# Designing an antibody against a Brevibacterium DUF1707 protein

The target is a DUF1707 SHOCT-like domain-containing protein from Brevibacterium, and the sequence used may be just one domain of it. The binding site is a helical surface with both acidic and hydrophobic side chains.

Target sequence: MNHSDDPVVRIRIGHAECEAVIDTLRDAAADGRLTLDELDERIGCAAEARVFGDVDALVADLPVRRPSDQLRPLSAPH

Starting antibody Fv: VH: EVQLQQSGPELVKPGASVKISCKASGYDFTKKYMNWVKQSHGKSLEWIGNIDPEDGDTSYNQKFKGKATLTVDKSSTTAYMELRSLTSEDSAVYYCTRSGKYSKHFNYWGQGTTLTVSS VL: DIVMTQSHKFMSTSVGDRVSITCKASQDIGVKLAWYQQKPGQSPKLLIYSAKYRKTGVPDRFTGSGSGTDFTFTISSVQAEDLAVYYCQQTDSTPFTFGGGTKLEIK

A model of the two together, with the target as the first chain:
């Protein structure tokens, strides 16, 4: 399923989701997956984000669960 | 390391044009906007406009339409601002400054180029 | 255009003091506000983005707060090297406008 077609990505985020994403980004930088320049830019985007689609993109290249996935019913284990 | 290196100071006569350069290094030039900012003597900062180096798309402060023209050269990772029909009111320090395409804060600045327009 | 107002052009302080600089937007800009420091003869330097986040490498004595129209920049314990002009800037919509600046002076 294309993420741009998924209605979950248009659901608005709140402060809790924003802070969780920012913590994830800081952890990625501490692990060496992001430079400090990349970290600051992505934190700014997260702080200004409105919907799950905005923050999903910020972690798309990281080995973490997408923020929007927490809104989907659990599926069978892989 | 991100660096923005601007061309040197300019002393020009009224009515002339000038082209200020800003050489970028240390990042993927096409992935960030380049912005230009004017600082008149002892005064606040004014945003002139920006350019997307990927496709050359520009956005201008209406105050500077017709005065400023923004261009880029991708092969040399250099941004340019041309100022035309110069008057003494164009005398200022001009900065290039980088922003992201989504969050628009200006995170790296050139050293500034002083322009003096005098008869 | 969004007008950004810094009501104090000058503020006088002493090393070790807490100082707060205010910035008011003419309309709601959410958290899309940055703070810059400009020392004499230097380019502006980004300190705070998105109202409250420090750029990496910026000391933790610099903080930002606010949302909507009213914003505050605070230095918790002023150091000699903090003597500069401080500018707010809205990053919500073009033209991206700056406040008039607040010059921090030490006695």
């Amino acid at each position: 399923m294309n993420h741009s077609d998924d209605p979950v990505v248009r659901i608005r985020i709140g402060h809790a989701e924003c802070e969780a994403v920012i913590d994830t980004l800081r952890d990625a930088a501490a692990d060496g997956r992001l430079t400090l320049d990349e970290l600051d830019e992505r934190i700014g985007c997260a702080a200004e984000a409105r919907v799950f689609g905005d923050v999903d993109a910020l972690v798309a290249d990281l080995p973490v669960r997408r923020p929007s996935d927490q809104l989907r019913p659990l599926s069978a284990p892989h | 390391e991100v660096q923005l290196q601007q061309s040197g100071p300019e002393l020009v006569k009224p009515g002339a044009s000038v082209k200020i350069s800003c050489k970028a290094s240390g990042y993927d030039f096409t992935k960030k906007y380049m912005n230009w900012v004017k600082q008149s003597h002892g005064k606040s900062l004014e945003w002139i406009g920006n350019i997307d180096p990927e496709d050359g798309d520009t956005s201008y402060n209406q105050k500077f339409k017709g005065k400023a023209t923004l261009t880029v050269d991708k092969s040399s990772t250099t941004a340019y601002m041309e100022l035309r029909s110069l008057t003494s009111e164009d005398s200022a320090v001009y900065y290039c400054t980088r922003s992201g395409k989504y969050s628009k804060h200006f995170n790296y600045w050139g050293q500034g180029t002083t322009l003096t327009v005098s008869s | 255009d969004i007008v950004m107002t810094q009501s104090h052009k000058f503020m006088s302080t002493s090393v070790g003091d807490r100082v707060s600089i205010t910035c008011k937007a003419s309309q709601d800009i959410g958290v899309k506000l940055a703070w810059y420091q400009q020392k004499p003869g230097q380019s502006p330097k980004l300190l705070i983005y998105s109202a409250k986040y420090r750029k990496t490498g910026v000391p933790d004595r610099f903080t930002g707060s606010g949302s909507g129209t009213d914003f505050t920049f605070t230095i918790s314990s002023v150091q000699a090297e903090d003597l500069a002009v401080y500018y707010c800037q809205q990053t919500d919509s073009t033209p991206f406008t700056f406040g008039g600046g607040t010059k921090l002076e030490i006695k």

The structures here are models, so every effect on binding is a prediction rather than a measurement. H: and L: mark the antibody's heavy and light chains, each numbered sequentially, and unprefixed residues belong to the target. Each design is built on and compared with the best so far, called the working design.

## H:Gly100Lys and H:Ser103Asn

Do H:Gly100Lys and H:Ser103Asn increase predicted binding, decrease it or leave it unchanged? They decrease it sharply.

Both lie in CDR-H3, where H:Gly100 grazes Glu41 and H:Ser103 rests on Gly44 and Cys45 while hydrogen-bonding to Glu48. The variant has no reliable modelled pose. Larger side chains may crowd the helix, but neither can be blamed alone.

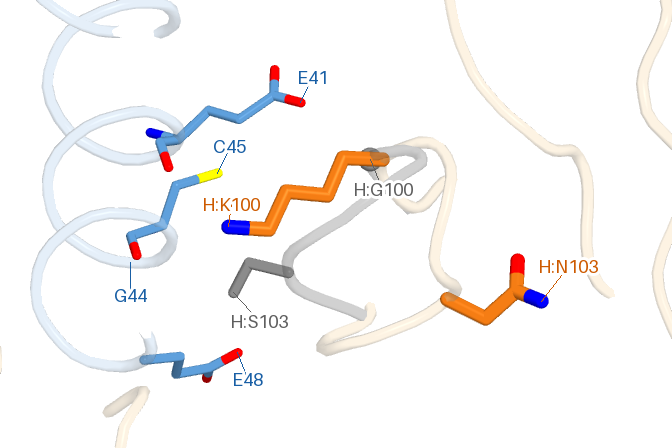
H:Ser103Asn and H:Gly100Lys are overlaid on the earlier pose near Glu41, Gly44, Cys45 and Glu48, with old side chains gray, new ones orange and target residues blue. Dashes in these pictures mark polar contacts in a single prediction; a bond that most other predictions lack is treated as absent in the text.

## H:Lys32Tyr

Is H:Lys32Tyr predicted to give a stronger binder, a weaker one or no change? A stronger binder, which becomes the working design.

This CDR-H1 position gives up its salt bridge with Glu41 but still packs against it. The ring may cover the glutamate better than a flexible lysine does, so charge pairing need not be the best choice.

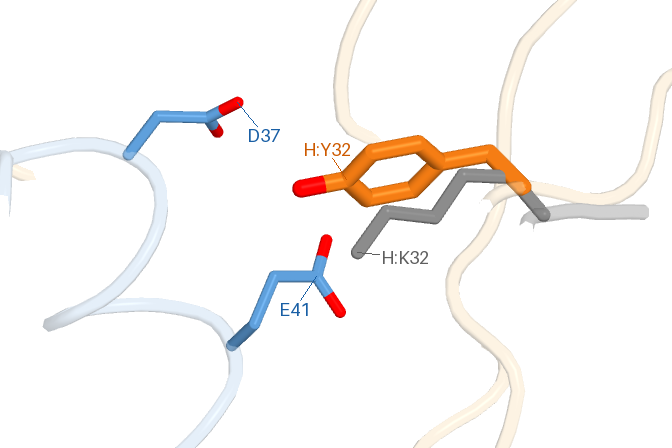
H:Lys32Tyr is shown with Asp37 and Glu41.

## H:Tyr102Gly and H:Tyr108Arg

Does predicted binding survive H:Tyr102Gly and H:Tyr108Arg intact? Yes, and it improves, so both are carried forward.

In CDR-H3, H:Arg108 turns a packing contact with Asp37 into a salt bridge. H:Gly102 only brushes Cys45, where the tyrosine packed, and L:Ser50 stops packing on Glu48. The bridge is a plausible source of the gain, though this design cannot separate the substitutions.

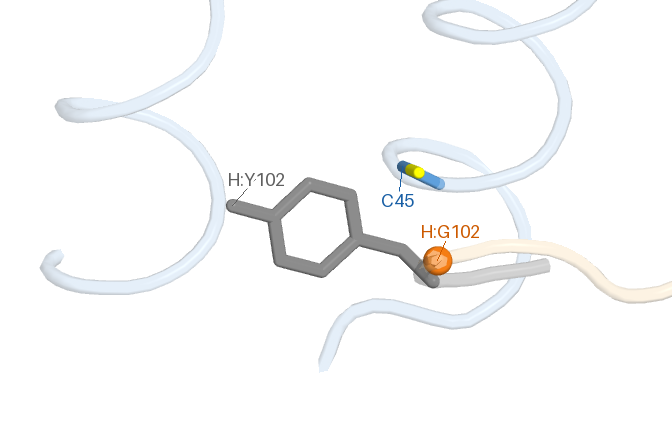
H:Tyr102Gly is shown with Cys45.

## L:Tyr49Pro

Is it true that L:Tyr49Pro would outperform the working design in predicted binding? No, it would fall far short.

This framework tyrosine hydrogen-bonds to Asp40 and lies across Asp40, Ile43 and Gly44. Proline holds no steady contact and may also distort the backbone. New contacts from L:Tyr53 to Cys18 and L:Lys55 to Asp40 do not compensate.

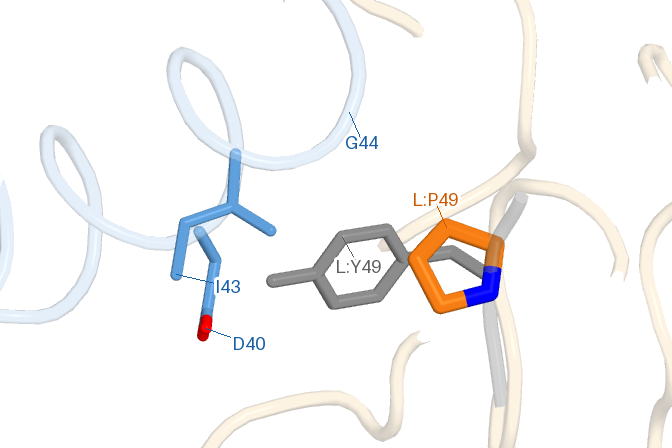
L:Tyr49Pro is shown with Asp40, Ile43 and Gly44.

## L:Arg54Leu

Does L:Arg54Leu raise predicted binding, lower it or leave it unchanged? It stays about the same, and the substitution is not kept.

Either side chain at this CDR-L2 position only skims Asp40, which probably explains why losing the charge matters little. L:Thr56 stops packing on Leu36 at no evident cost.

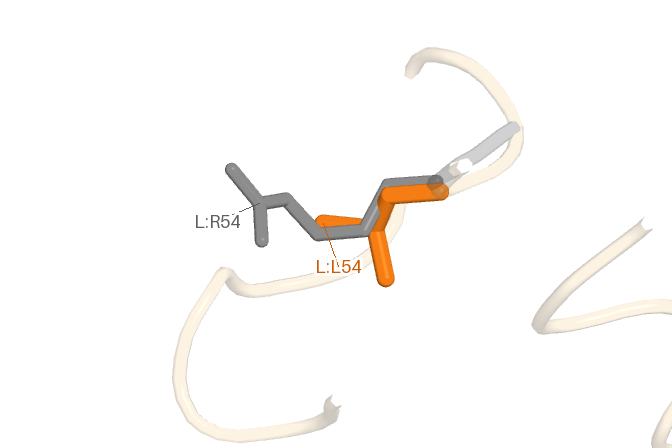
L:Arg54Leu is shown with no target residue near enough to draw.

## L:Thr56His

Where does the prediction put L:Thr56His: stronger binder, weaker binder or no change? Stronger binder, and it joins the working design.

This CDR-L2 position keeps its backbone and side-chain hydrogen bonds to Asp40 and its contact with Leu36, while its other packing shifts from Asp40 to Asp37. A polar ring seems to suit a spot that offers both hydrophobic surface and a carboxylate.

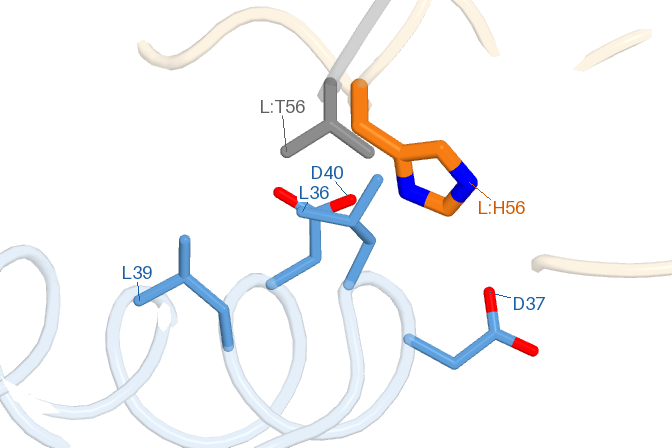
L:Thr56His is shown with Leu36, Asp37, Leu39 and Asp40.

## L:Tyr49Ala

Does predicted binding come through L:Tyr49Ala intact? No, it weakens.

Alanine loses the tyrosine's hydrogen bonds to Asp40 and all its packing. H:Tyr32 also slips off Glu41, although L:Ser50 gains a bond to the Gly44 backbone. Since alanine is easier on a backbone than proline, the missing side chain itself appears to matter.

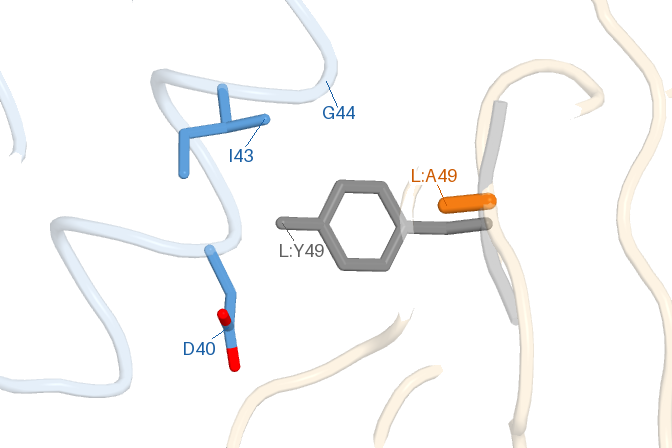
L:Tyr49Ala is shown with Asp40, Ile43 and Gly44.

## L:Ser50Lys

Would L:Ser50Lys beat the working design in predicted binding? No, it would underperform.

In CDR-L2, serine's hydrogen bond to Glu48 gives way to a salt bridge, a bond to the Gly44 backbone and packing on Gly44, Ala47 and Glu48. L:Lys32 also pairs with Glu48, and CDR-H3 gains backbone bonds to Glu41. However, H:Tyr32 leaves Glu41, and H:Ser103 loses Cys45 and Glu48. Those losses may outweigh the gains, but the contacts alone do not settle it.

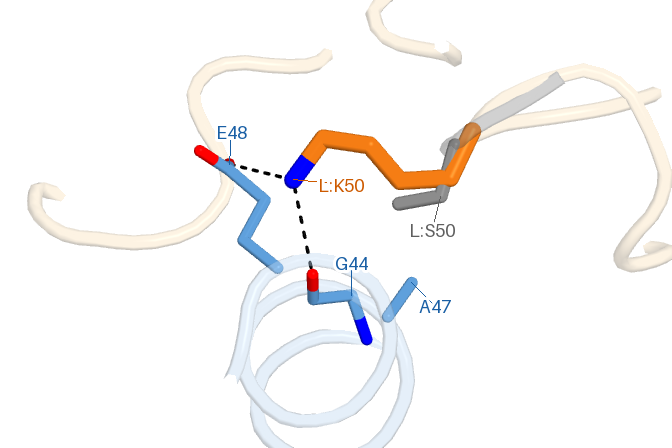
L:Ser50Lys is shown with Gly44, Ala47 and Glu48.

## H:Tyr32Gly and L:Tyr49His

Is predicted binding increased, decreased or unchanged by H:Tyr32Gly and L:Tyr49His? It is decreased.

H:Tyr32 both packs on and hydrogen-bonds to Glu41 in the working design, and glycine does neither. L:His49 keeps only the bond to the Asp40 backbone and the packing on Ile43. H:Arg98 switches from Asp37 to Glu41, while H:Ser103 loses Cys45 and L:Ser50 loses Glu48. Either substitution could contribute.

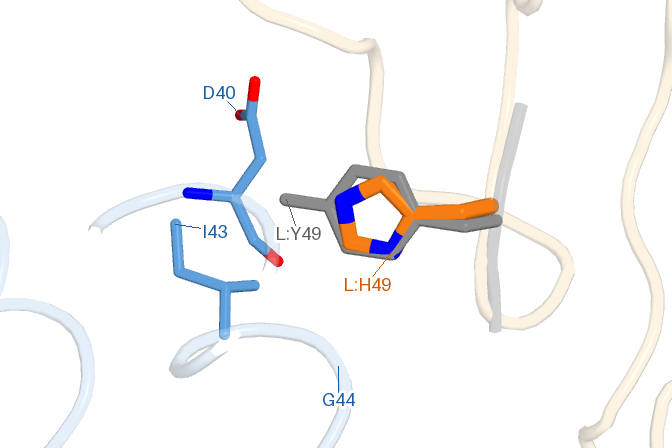
L:Tyr49His is shown with Asp40, Ile43 and Gly44.

## H:Gly100Asp, H:His105Leu, L:Tyr53Phe and L:Lys55Arg

Do H:Gly100Asp, H:His105Leu, L:Tyr53Phe and L:Lys55Arg make a stronger predicted binder, a weaker one or an equal one? A stronger one, and all four are carried forward.

In CDR-H3, H:Leu105 packs on Asp40 and Glu41, where histidine hardly reached Asp40. H:Asp100 adds packing on Glu41 despite their like charges. In CDR-L2, L:Arg55 forms a salt bridge with Asp37, where lysine merely grazed Asp40. L:Phe53 stays on Ile22 and Ile43 but gives up Ala47 and a hydrogen bond to Glu19.

H:Arg98, H:Ser103 and H:Asn107 gain polar contacts with Glu41, while H:Ser103 and L:Ser50 release Glu48. A closer grip on Asp37, Asp40 and Glu41 may explain the group's gain.

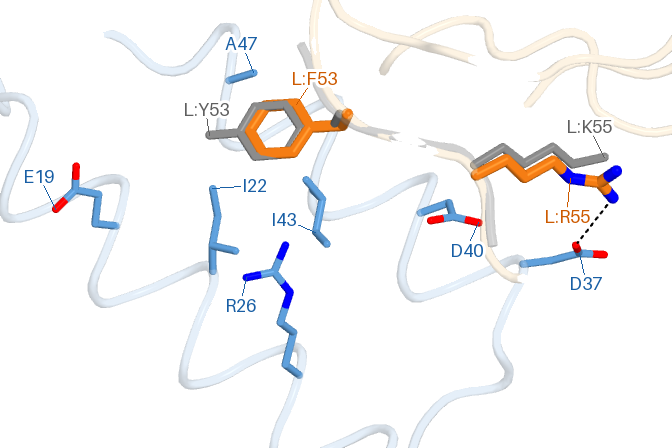
L:Tyr53Phe and L:Lys55Arg are shown with Glu19, Ile22, Arg26, Asp37, Asp40, Ile43 and Ala47.

## H:Leu105His

Is predicted binding preserved under H:Leu105His? No, it weakens.

Histidine packs on Glu41 but not Asp40, and H:Ser103 loses Cys45 and its bond to the Glu41 backbone. This reversal isolates leucine as a contributor in the working design. It probably fits well against the nonpolar portions of the two acidic residues.

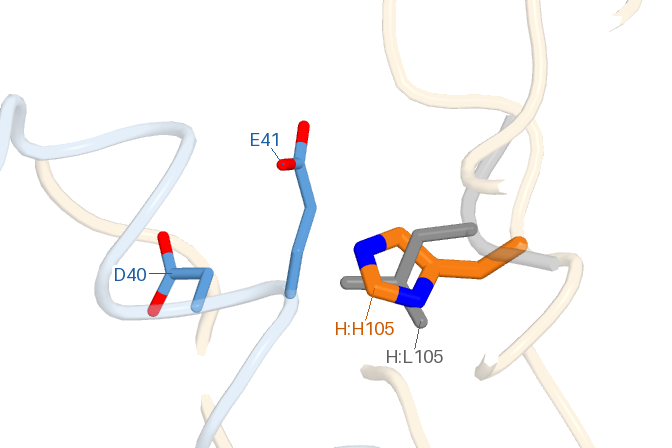
H:Leu105His is shown with Asp40 and Glu41.

## H:Asp100Arg, H:Gly102Tyr, H:Ser103Ala and H:Asn107Ile

Is it true that H:Asp100Arg, H:Gly102Tyr, H:Ser103Ala and H:Asn107Ile together would outperform the working design? No, predicted binding would be far weaker.

H:Arg100 forms salt bridges with Glu38 and Glu41, H:Tyr102 packs on Cys45, and H:Ile107 packs on Asp37. Yet positions H:103 and H:107 lose their hydrogen bonds to Glu41, H:Arg98 loses its bridge there, and H:Leu105 comes off the helix. The new charge pairs seem unable to replace that network.

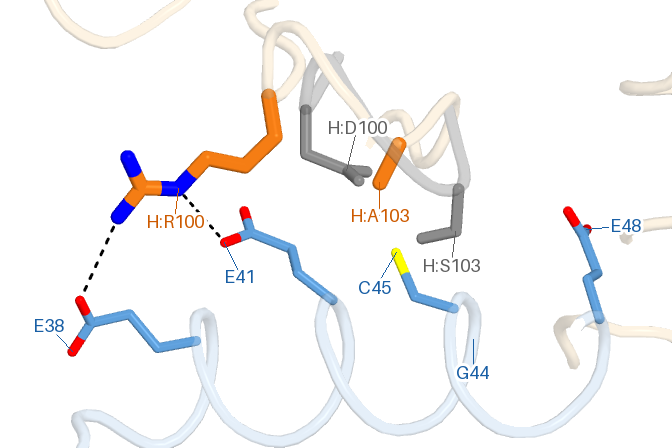
H:Ser103Ala and H:Asp100Arg are shown with Glu38, Glu41, Gly44, Cys45 and Glu48.

## H:Tyr32Asn, H:Ser103Pro, H:Asn107Asp and H:Arg108Tyr

Does predicted binding rise, fall or hold with H:Tyr32Asn, H:Ser103Pro, H:Asn107Asp and H:Arg108Tyr? It falls steeply.

H:Asn32 and H:Tyr108 make no lasting contact, giving up Glu41 and Asp37 respectively. H:Pro103 keeps only Cys45, and H:Asp107 replaces a hydrogen bond to Glu41 with a like charge. The pose shifts, and L:His56 loses much of its hold. These combined losses probably unseat the antibody.

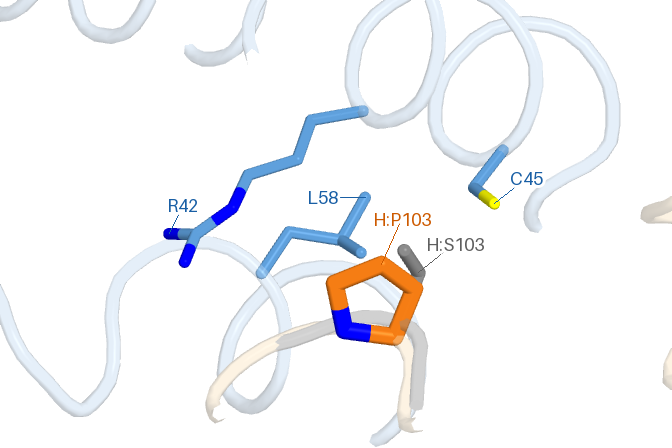
H:Ser103Pro is shown with Arg42, Cys45 and Leu58, with the old binder overlaid on the new pose.

## H:Arg98Asp, H:Arg108Ser, L:Tyr49Pro and L:Arg55Ile

Do H:Arg98Asp, H:Arg108Ser, L:Tyr49Pro and L:Arg55Ile yield a stronger binder, a weaker one or no change? The predicted binder is much weaker.

No dependable pose emerges. The substitutions remove all three arginines paired with Asp37 and put an acid in place of one. Because L:Tyr49Pro is already very damaging alone, the arginines' share is unknown.

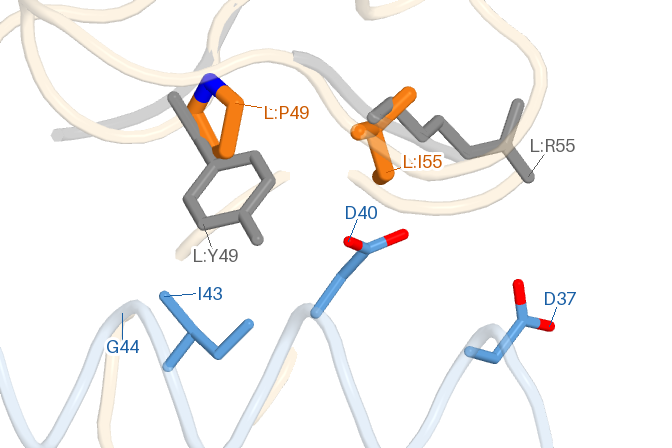
L:Tyr49Pro and L:Arg55Ile are overlaid on the earlier pose with Asp37, Asp40, Ile43 and Gly44.

## L:Lys32His and L:Tyr49Trp

Does predicted binding survive L:Lys32His and L:Tyr49Trp intact? No, it weakens greatly.

The antibody adopts a different pose. Position L:32, in CDR-L1, moves from Glu48 to Gly53 and Asp54. L:Trp49 contacts Arg42, Ala57 and Asp61 instead of the tyrosine's patch. Tryptophan may be too bulky for the original site, though it is not tested alone.

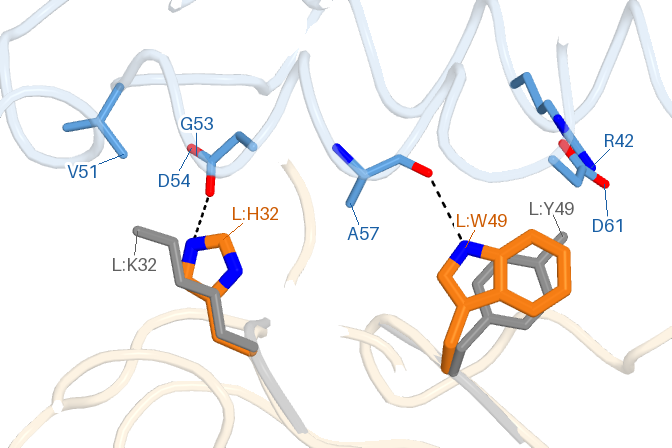
L:Tyr49Trp and L:Lys32His are shown with Arg42, Val51, Gly53, Asp54, Ala57 and Asp61, with the old binder overlaid on the new pose.

## H:Tyr32Trp

Would H:Tyr32Trp outdo the working design in predicted binding? No, it would do far worse.

Tyrosine packs on Glu41 and hydrogen-bonds to it, whereas the tryptophan variant cannot be placed with confidence. An aromatic ring is evidently not enough, and tyrosine's size and hydroxyl may both matter.

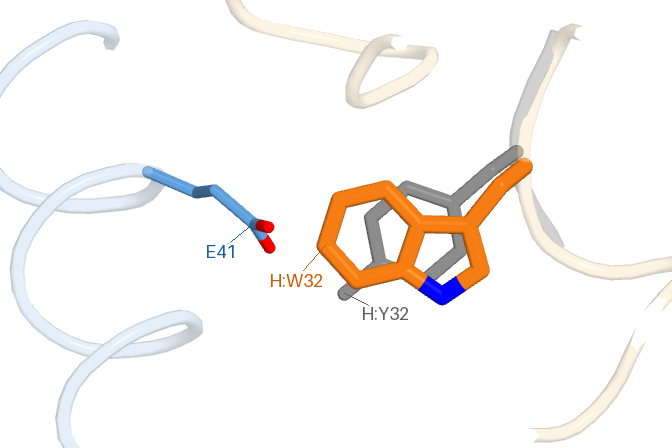
H:Tyr32Trp is overlaid on the earlier pose beside Glu41.

## H:Lys31Arg, H:Tyr32Gln, H:Arg98Asn and H:Ser103Arg

Do H:Lys31Arg, H:Tyr32Gln, H:Arg98Asn and H:Ser103Arg increase predicted binding, decrease it or leave it unchanged? They decrease it sharply.

H:Lys31 has no stable contact to lose, but the other three original residues all engage Glu41, and H:Arg98 also pairs with Asp37. The variant has no trustworthy pose. Disrupting that cluster is a likely cause, perhaps with crowding from H:Arg103.

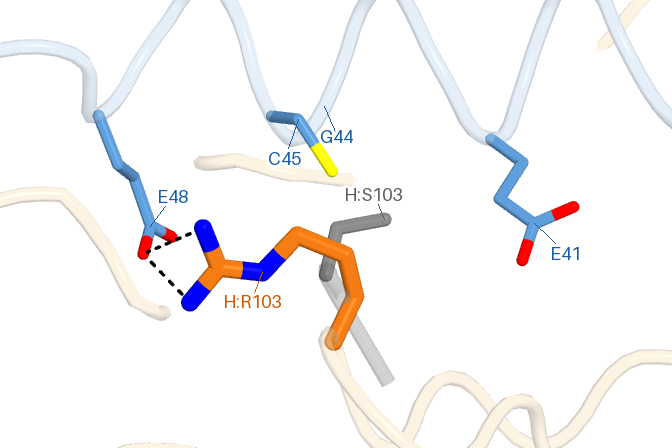
H:Ser103Arg is shown with Glu41, Gly44, Cys45 and Glu48.

## The resulting design

The best design overall carries H:Lys32Tyr, H:Gly100Asp, H:Tyr102Gly, H:His105Leu, H:Tyr108Arg, L:Tyr53Phe, L:Lys55Arg and L:Thr56His. It is predicted to bind far better than the starting antibody, with a confidently modelled interface.

Final sequence: VH: EVQLQQSGPELVKPGASVKISCKASGYDFTKYYMNWVKQSHGKSLEWIGNIDPEDGDTSYNQKFKGKATLTVDKSSTTAYMELRSLTSEDSAVYYCTRSDKGSKLFNRWGQGTTLTVSS VL: DIVMTQSHKFMSTSVGDRVSITCKASQDIGVKLAWYQQKPGQSPKLLIYSAKFRRHGVPDRFTGSGSGTDFTFTISSVQAEDLAVYYCQQTDSTPFTFGGGTKLEIK

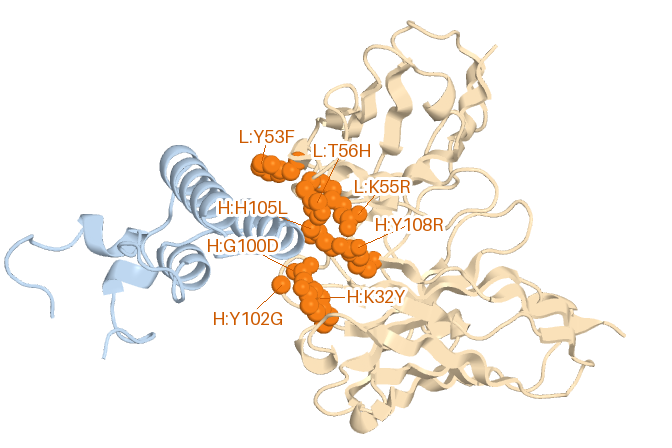
The whole final complex is shown with the target pale blue, the binder pale orange and side chains that differ from the start as orange spheres.

## What this target wants

The predictions favor a binder centred on Asp37, Asp40 and Glu41. Single substitutions give the clearest support to tyrosine at H:32 against Glu41, tyrosine at L:49 across Asp40, Ile43 and Gly44, leucine at H:105 over Asp40 and Glu41, and histidine at L:56 beside Leu36, Asp37 and Asp40.

Grouped substitutions give less direct support to arginines at H:98, H:108 and L:55 around Asp37, and to small hydrogen-bonding residues at H:103 and H:107 beside Glu41. L:Phe53 covers the hydrophobic Ile22 and Ile43, though its own contribution is untested.

The predictions argue against replacing L:Tyr49, putting tryptophan at H:32 or lengthening L:Ser50 to lysine. Every design that replaces H:Ser103 also fares much worse, always alongside other changes. Although the site is acidic, an added salt bridge is no guarantee of better predicted binding, especially when it costs existing packing and hydrogen bonds.